# Side chain by side chain: a minibinder for KdsC

An exposed strand on a protein offers backbone hydrogen bonds, but a partner must also suit the side chains around it. At this site on KdsC, a 3-deoxy-D-manno-octulosonate 8-phosphate phosphatase from Methanomicrobiales, those are a mixture of oily, acidic and basic groups. The problem is to cover nonpolar surface without stranding charges away from water.

Target sequence: MLLMDFDGVITDNRVWVDENGREMVAANRSDSLGLSILRAKTGVELMVVSREVNPVVAARCKKMGIPYLQSVTDKASALKALFSDRKIDPATVIYMGNDTNDLPAFPVAGYAVAPADAHPEVKRHADMVLSYNGGHGAVRELCDFLLSRIK

Starting binder: SSSSSSSREKEFFELVGPGKTPEEVREIVEDRVETLRETGYDVLEVRIIQEPGASALYGEGGYGLRLIFRVRLRQ

This is the structural model for those sequences.
């Protein structure tokens, strides 16, 4: 199972805000293709786990066909509940996060991954640090790396 | 990553995209080793593996490096 934060992982952690308070974010098409190929070739289960309440998370995940949990303020508790409810072995789970609110999830998952521009404390505790920034190919790089490990 | 022979041993990985000079790679390695030691690890081994074609992002003929830091928690 691959779990991902949304902001700063799938996006570059920026938001466009208009004068009416409407928010927009940019996602990366190469990431979407990478996730599609990974799922098709490996059958790996994908999920987004986000603190964000903005409907853009749901809209993007629905477009990609990826399940999501929004408004998650305690990522460690959410992951533990998910793993217990679905009988998922935590040792098989990869979690990708970029900021300090992701740190509680790292010891709960079997493997922690960070993009190149993640918070310094996040990179110190990640099992793997990628060479691309969030929203700028980090997810694609992870997908391609995982695919390269299978024959 | 591989299984360690000790319960306190583990491996940390860092990917390095194409276009880094050998000096730049050395600096990345040294910085990560220093950070791991400050975090409380003894660094047992550093390996550098060439990853040809590991990502479409690396471009034609491009390769990345996988830096492997085998460590032991100091206590």
């Amino acid at each position: 199972m691959l779990l991902m934060d949304f902001d700063g992982v799938i996006t570059d952690n920026r938001v466009w805000v208009d004068e009416n308070g409407r928010e927009m974010v940019a996602a990366n098409r190469s990431d979407s293709l990478g996730l599609s190929i990974l799922r098709a070739k490996t059958g790996v289960e994908l999920m987004v786990v986000s603190r964000e309440v903005n409907p853009v998370v749901a809209a993007r995940c629905k477009k990609m066909g990826i399940p999501y949990l929004q408004s998650v303020t305690d990522k460690a508790s959410a992951l533990k509940a998910l793993f217990s409810d679905r009988k998922i072995d935590p040792a098989t789970v990869i979690y990708m996060g970029n900021d300090t609110n992701d740190l509680p999830a790292f010891p709960v998952a079997g493997y922690a991954v960070a993009p190149a521009d993640a918070h310094p404390e996040v990179k110190r505790h990640a099992d793997m640090v990628l060479s691309y920034n969030g929203g700028h190919g980090a997810v694609r790089e992870l997908c391609d790396f995982l695919l390269s490990r299978i024959k | 990553s591989s299984s360690s022979s000790s319960s306190r041993e583990k491996e940390f990985f860092e990917l390095v995209g194409p276009g880094k000079t050998p000096e730049e790679v050395r600096e990345i390695v040294e910085d990560r080793v220093e950070t791991l030691r400050e975090t409380g690890y003894d660094v047992l081994e550093v390996r550098i593996i060439q990853e040809p074609g590991a990502s479409a992002l690396y471009g034609e003929g491009g390769y990345g490096l996988r830096l492997i830091f085998r460590v032991r928690l100091r206590q």

All structures and binding effects here are computed estimates, with no experiment behind them. The binder has 75 residues, and every target residue mentioned has a higher number than that. Each step modifies the parent, the best design so far, and its substitutions are kept only if the variant becomes the new parent.

## Step 1: Phe12Leu and Leu15Gln

On the binder's first strand, Phe12 rests against the target's Ala126 and Asp127. Leu15 nestles among Met128, Leu130, Glu141 and Phe145 while pairing its backbone with Val129. How do leucine and glutamine fare in their places?

Prediction: The variant is a far poorer predicted binder, with no reliable bound arrangement. Burying a polar amide is a plausible cost, though the two substitutions are not separated.

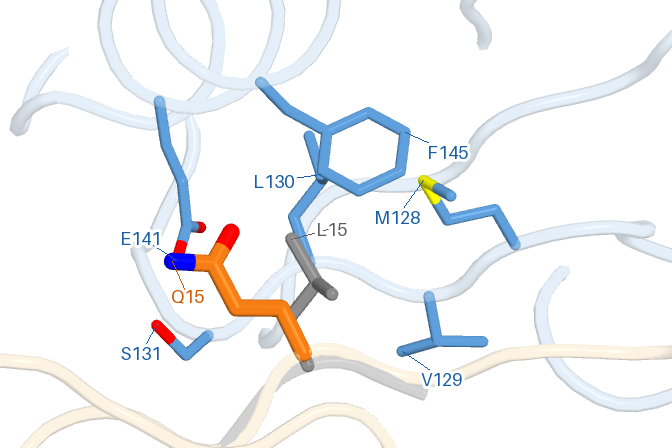
Leu15Gln overlaid on the parent's pose near Met128, Leu130 and Phe145, with the old side chain gray, the new one orange and target residues blue. Throughout, dashed lines are the polar contacts of just the one model drawn; only those that persist from model to model count as bonds in the text.

## Step 2: Gly53Phe

Gly53, in the binder's second helix, makes no lasting target contact. What does an aromatic ring do here?

Prediction: It underperforms in silico. The binder's placement becomes uncertain, so contacts cannot explain why.

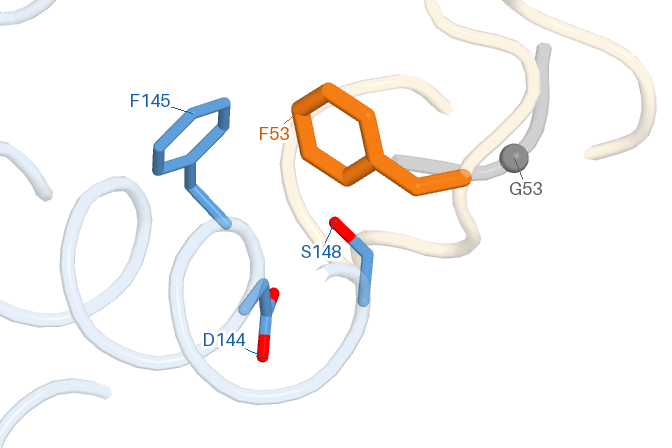
Gly53Phe beside the target's Asp144, Phe145 and Ser148.

## Step 3: Gly17Ala and Thr39Ile

The binder's loop residue Gly17 grazes Ser131, and Thr39, in its first helix, hydrogen-bonds to Arg124. What if both become more hydrophobic?

Prediction: The pair underperforms badly in silico, without a convincing complex. Lost loop flexibility or the lost hydroxyl could be responsible.

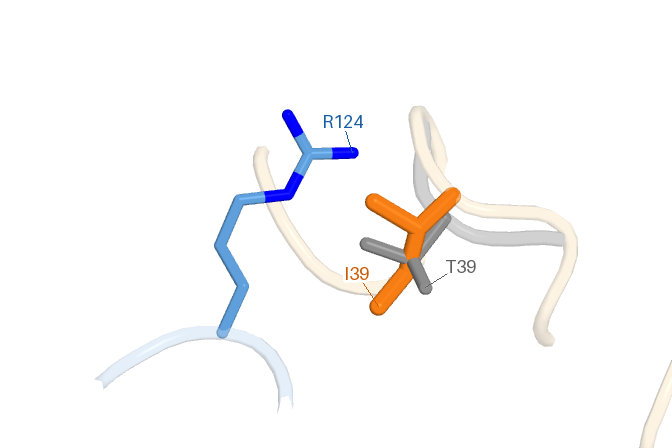
Thr39Ile overlaid on the parent's pose beside the target's Arg124.

## Step 4: Phe13Leu

Phe13 pairs its backbone with the target's Asp127 and Val129 and lays its ring against Tyr111 and Met128. How does a smaller hydrophobe compare?

Prediction: Leucine outperforms phenylalanine in silico and enters the parent. It keeps the backbone bonds and Met128 contact, trading Tyr111 for Phe145. Its branched shape may fit better between the target's strand and helix.

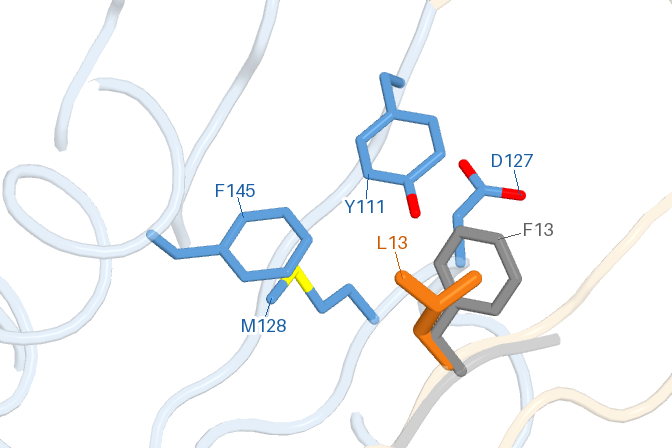
Phe13Leu among the target's Tyr111, Asp127, Met128 and Phe145.

## Step 5: Thr39Ile

In this parent, Thr39 leans against Arg124. What does isoleucine do on its own?

Prediction: The result is a much poorer predicted binder with no dependable placement. The larger side chain may be hard to accommodate among its present neighbors.

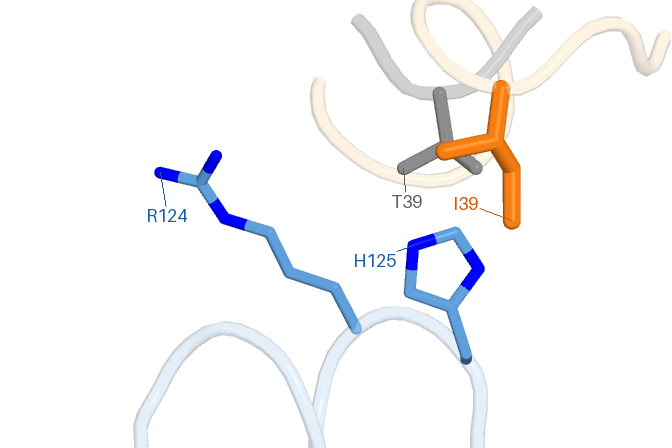
Thr39Ile near the target's Arg124 and His125.

## Step 6: Ser1Ile

Ser1, at the binder's tip, has no regular partner on the target. Does a hydrophobe there matter?

Prediction: Predicted binding is about the same. Isoleucine finds no steady contact either.

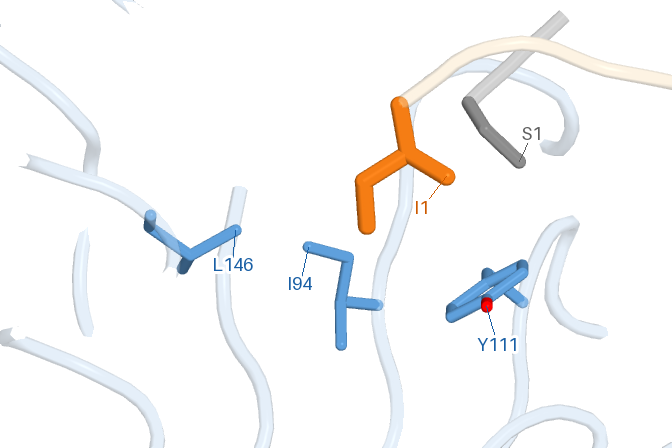
Ser1Ile shown with the target's Ile94, Tyr111 and Leu146.

## Step 7: Arg66Lys

Arg66, on the binder's third strand, touches Phe145 and sits near the similarly charged Arg149. What changes with lysine?

Prediction: The variant roughly matches the parent in silico. The like charges remain close and the Phe145 contact disappears, suggesting that it contributes little.

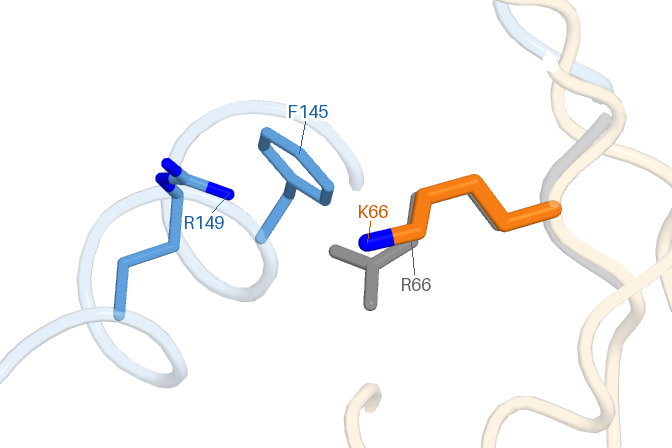
Arg66Lys beside the target's Phe145 and Arg149.

## Step 8: Glu38Leu and Leu57Asp

The binder's Glu38 forms a salt bridge with Arg124, while Leu57 brushes Tyr132 and Asp144. What if the first helix loses an acid and the second gains one?

Prediction: This design underperforms severely in silico and has no settled position. It removes a charge pair and puts an acid near Asp144, and either could hurt.

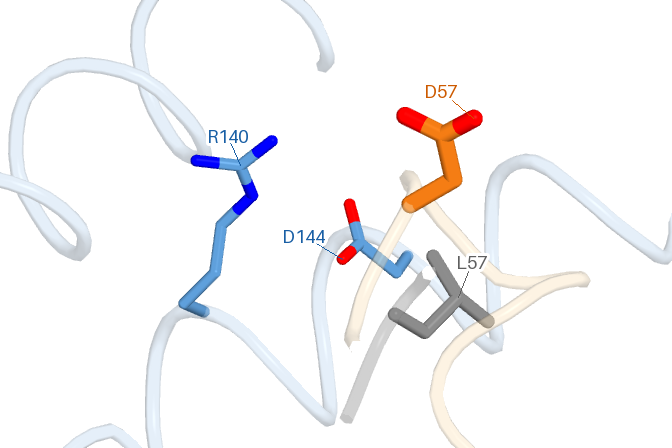
Leu57Asp overlaid on the parent's pose near the target's Arg140 and Asp144.

## Step 9: Glu14Asn

Glu14, on the binder's first strand, lies against Val129. How does a shorter, neutral side chain fare?

Prediction: Asparagine gives a better predicted binder and the new parent. It only skims Val129, and Thr39 eases away from Arg124, so the contacts do not explain the gain.

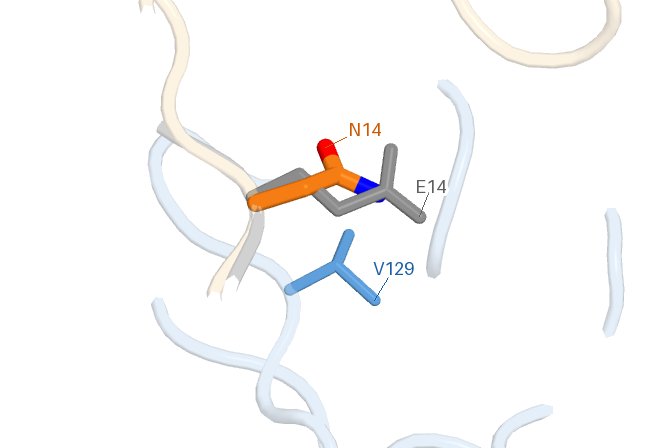
Glu14Asn beside the target's Val129.

## Step 10: Phe12Tyr and Asn14Asp

Phe12 covers the target's Ala126 and Asp127, and Asn14 just reaches Val129. What follows from adding a hydroxyl and a negative charge?

Prediction: Modelled binding is far poorer, and no trustworthy complex emerges. The hydroxyl may be costly to bury, or the acid unwelcome near Asp127.

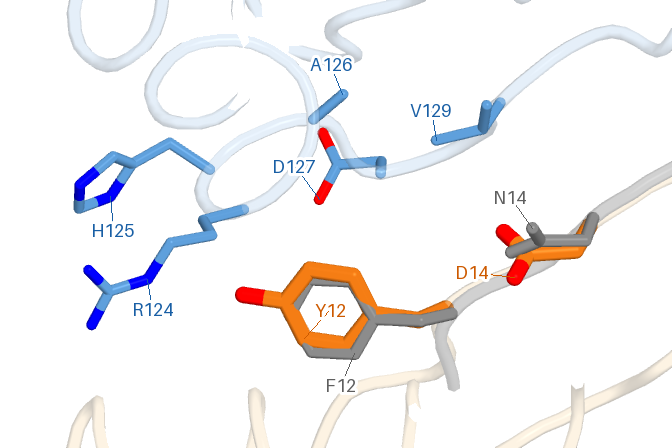
Phe12Tyr and Asn14Asp opposite the target's Ala126, Asp127 and Val129.

## Step 11: Arg32Lys

From the binder's first helix, Arg32 hydrogen-bonds to the backbone of Ala126. Can lysine stand in?

Prediction: The two perform about equally in silico. Lysine loses that bond and lightly touches Lys123 and Val129, so the bond appears dispensable.

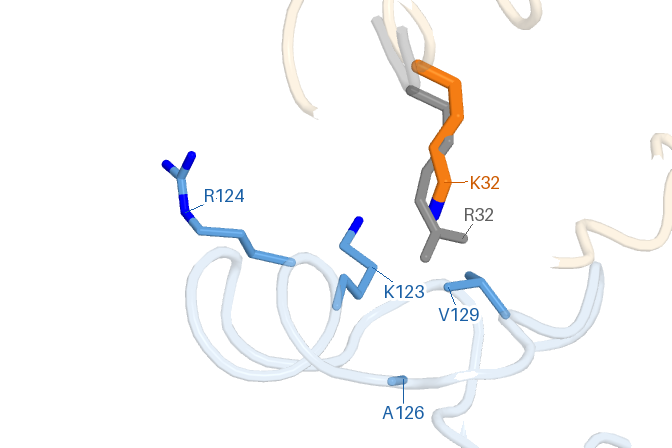
Arg32Lys near the target's Lys123, Ala126 and Val129.

## Step 12: Asn14Tyr

Asn14 makes only glancing contact with Val129. What does a large ring change?

Prediction: Tyrosine underperforms in silico. It sits more fully against Val129, but Gly17 loses a backbone hydrogen bond to Ser131, and Arg32 switches from Ala126 to the backbone of Lys123. The bulk may shift the binder.

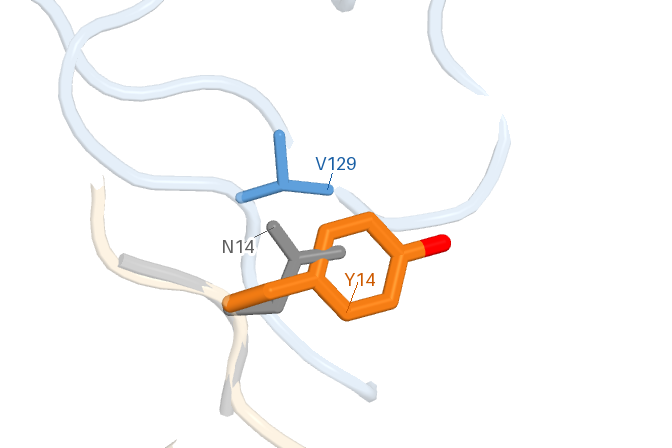
Asn14Tyr beside the target's Val129.

## Step 13: Thr35Ser and Thr39Ile

These binder residues lie a helical turn apart, Thr35 against Arg124 and Thr39 at the fringe of Arg124 and His125. What if one shrinks as the other grows?

Prediction: Together they outperform the parent in silico, and both are carried forward. Ser35 stays against Arg124, while Ile39 settles onto Arg124 and His125. Since Thr39Ile alone fares badly in step 5, removing a methyl at 35 may make room for it, although the parent has also acquired Asn14 since then.

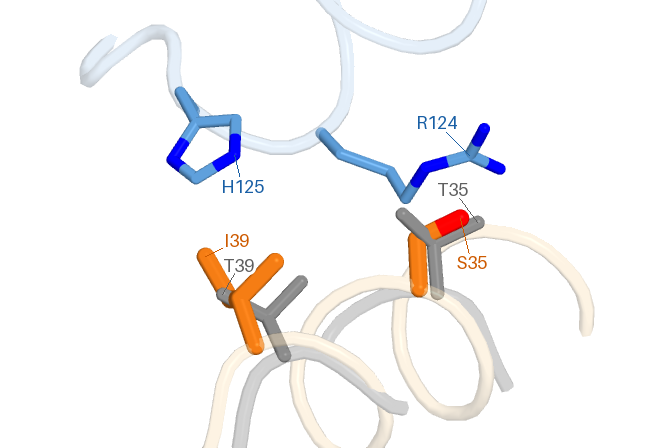
Thr35Ser and Thr39Ile beside the target's Arg124 and His125.

## Step 14: Gly53Phe and Ala54Leu

Gly53 still lacks a steady partner, and Ala54 grazes Asp144 and Phe145. How does the second helix fare with two larger hydrophobes?

Prediction: This is a better predicted binder, and it becomes the parent. Phe53 lies across Asp144, Phe145 and Ser148, and Leu54 meets Glu141. Hydrogen bonds also appear from Tyr58 to Ser131 and from Arg32 to the Lys123 backbone. Given step 2, the ring probably depends on Leu54 or on the intervening substitutions.

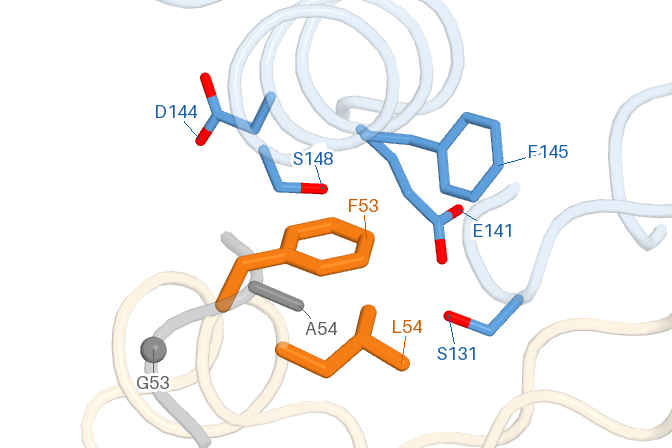
Gly53Phe and Ala54Leu with the target's Glu141, Asp144, Phe145 and Ser148.

## Step 15: Phe12Arg and Glu51Tyr

Phe12 contacts Ala126 and Asp127, while the binder's loop residue Glu51 pairs with Arg149. What if a ring becomes a charge, and a charge a ring?

Prediction: The variant underperforms by a wide margin in silico. Arg12 forms a salt bridge with Asp127, but Lys10 loses its own, and Tyr51 gives up Arg149 for a faint touch on Glu141. Although Arg66 gains a hydrogen bond to Ser148, Arg32 releases Lys123 and Phe53 leaves Phe145. The new bonds apparently cannot repay the losses.

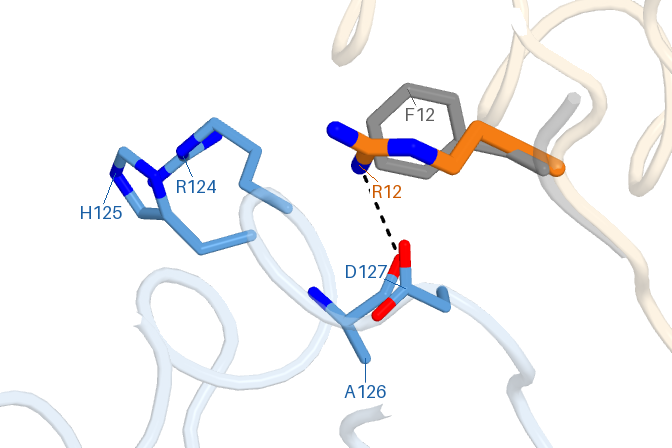
Phe12Arg near the target's Ala126 and Asp127.

## Step 16: Phe53Val

Phe53 spans Asp144, Phe145 and Ser148 on the target's helix. How does compact valine compare?

Prediction: Valine makes a poorer predicted binder. It retains only Ser148, probably lacking the reach to cover the patch.

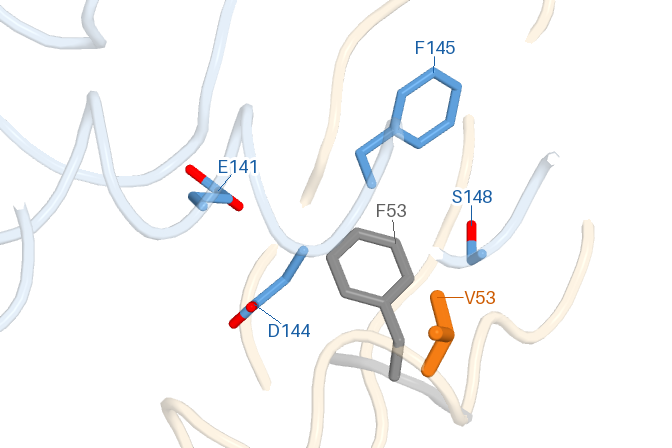
Phe53Val beside the target's Asp144, Phe145 and Ser148.

## Step 17: Lys10Glu

Lys10, on the binder's first strand, forms a salt bridge with Asp127. What does reversing its charge do?

Prediction: The reversal underperforms drastically in silico, leaving the bound position unresolved. Attraction to Asp127 likely turns into repulsion.

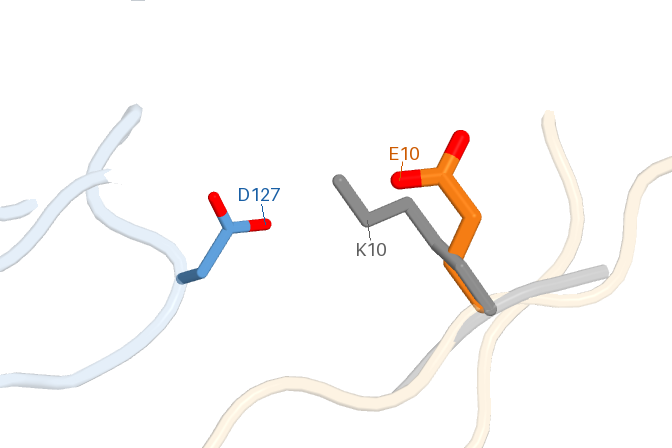
Lys10Glu overlaid on the parent's pose beside the target's Asp127.

## Step 18: Glu51Thr and Tyr58Trp

Glu51 pairs with the target's Arg149, and Tyr58 hydrogen-bonds to Ser131 while resting on Tyr132. How do a neutral residue and a broader ring fare?

Prediction: They yield a far poorer predicted binder that cannot be placed reliably. Both the carboxylate and the phenolic hydroxyl are gone, and either loss could matter.

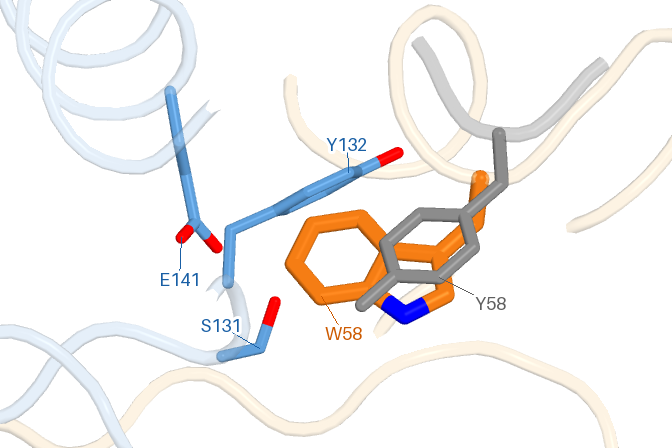
Tyr58Trp overlaid on the parent's pose near the target's Ser131, Tyr132 and Glu141.

## What this target wants from a binder

The best design comes from step 14 and carries Phe13Leu, Glu14Asn, Thr35Ser, Thr39Ile, Gly53Phe and Ala54Leu. It is a far better predicted binder than the start, with a confidently modelled interface.

Final binder: SSSSSSSREKEFLNLVGPGKTPEEVREIVEDRVESLREIGYDVLEVRIIQEPFLSALYGEGGYGLRLIFRVRLRQ

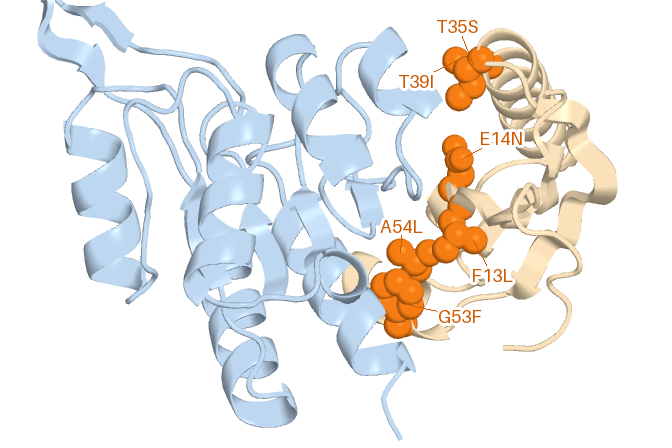
The final complex, with the target pale blue, the binder pale orange and substituted side chains as orange spheres.

The predictions favor a binder strand that pairs with the backbone of Asp127 and Val129, with leucines at 13 and 15 against Met128, phenylalanine at 12 and a modest, neutral residue at 14. Complementary charges flank it: Lys10 for Asp127, Glu38 for Arg124 and Glu51 for Arg149. Of these three, only Lys10 is tested alone.

On the binder's helices, the models favor combinations: small Ser35 with hydrophobic Ile39 at Arg124 and His125, and aromatic Phe53 with Leu54 along the target's helix. Leu57 and Tyr58 cover Tyr132.

They disfavor an acid at 10, tyrosine at 14 and shrinking Phe53 to valine. Less certainly, because those substitutions come in pairs, they argue against added polarity at 12, 15 or 57 and against giving up the acids at 38 and 51. Bulk at 39 or 53 is best judged together with its neighbors.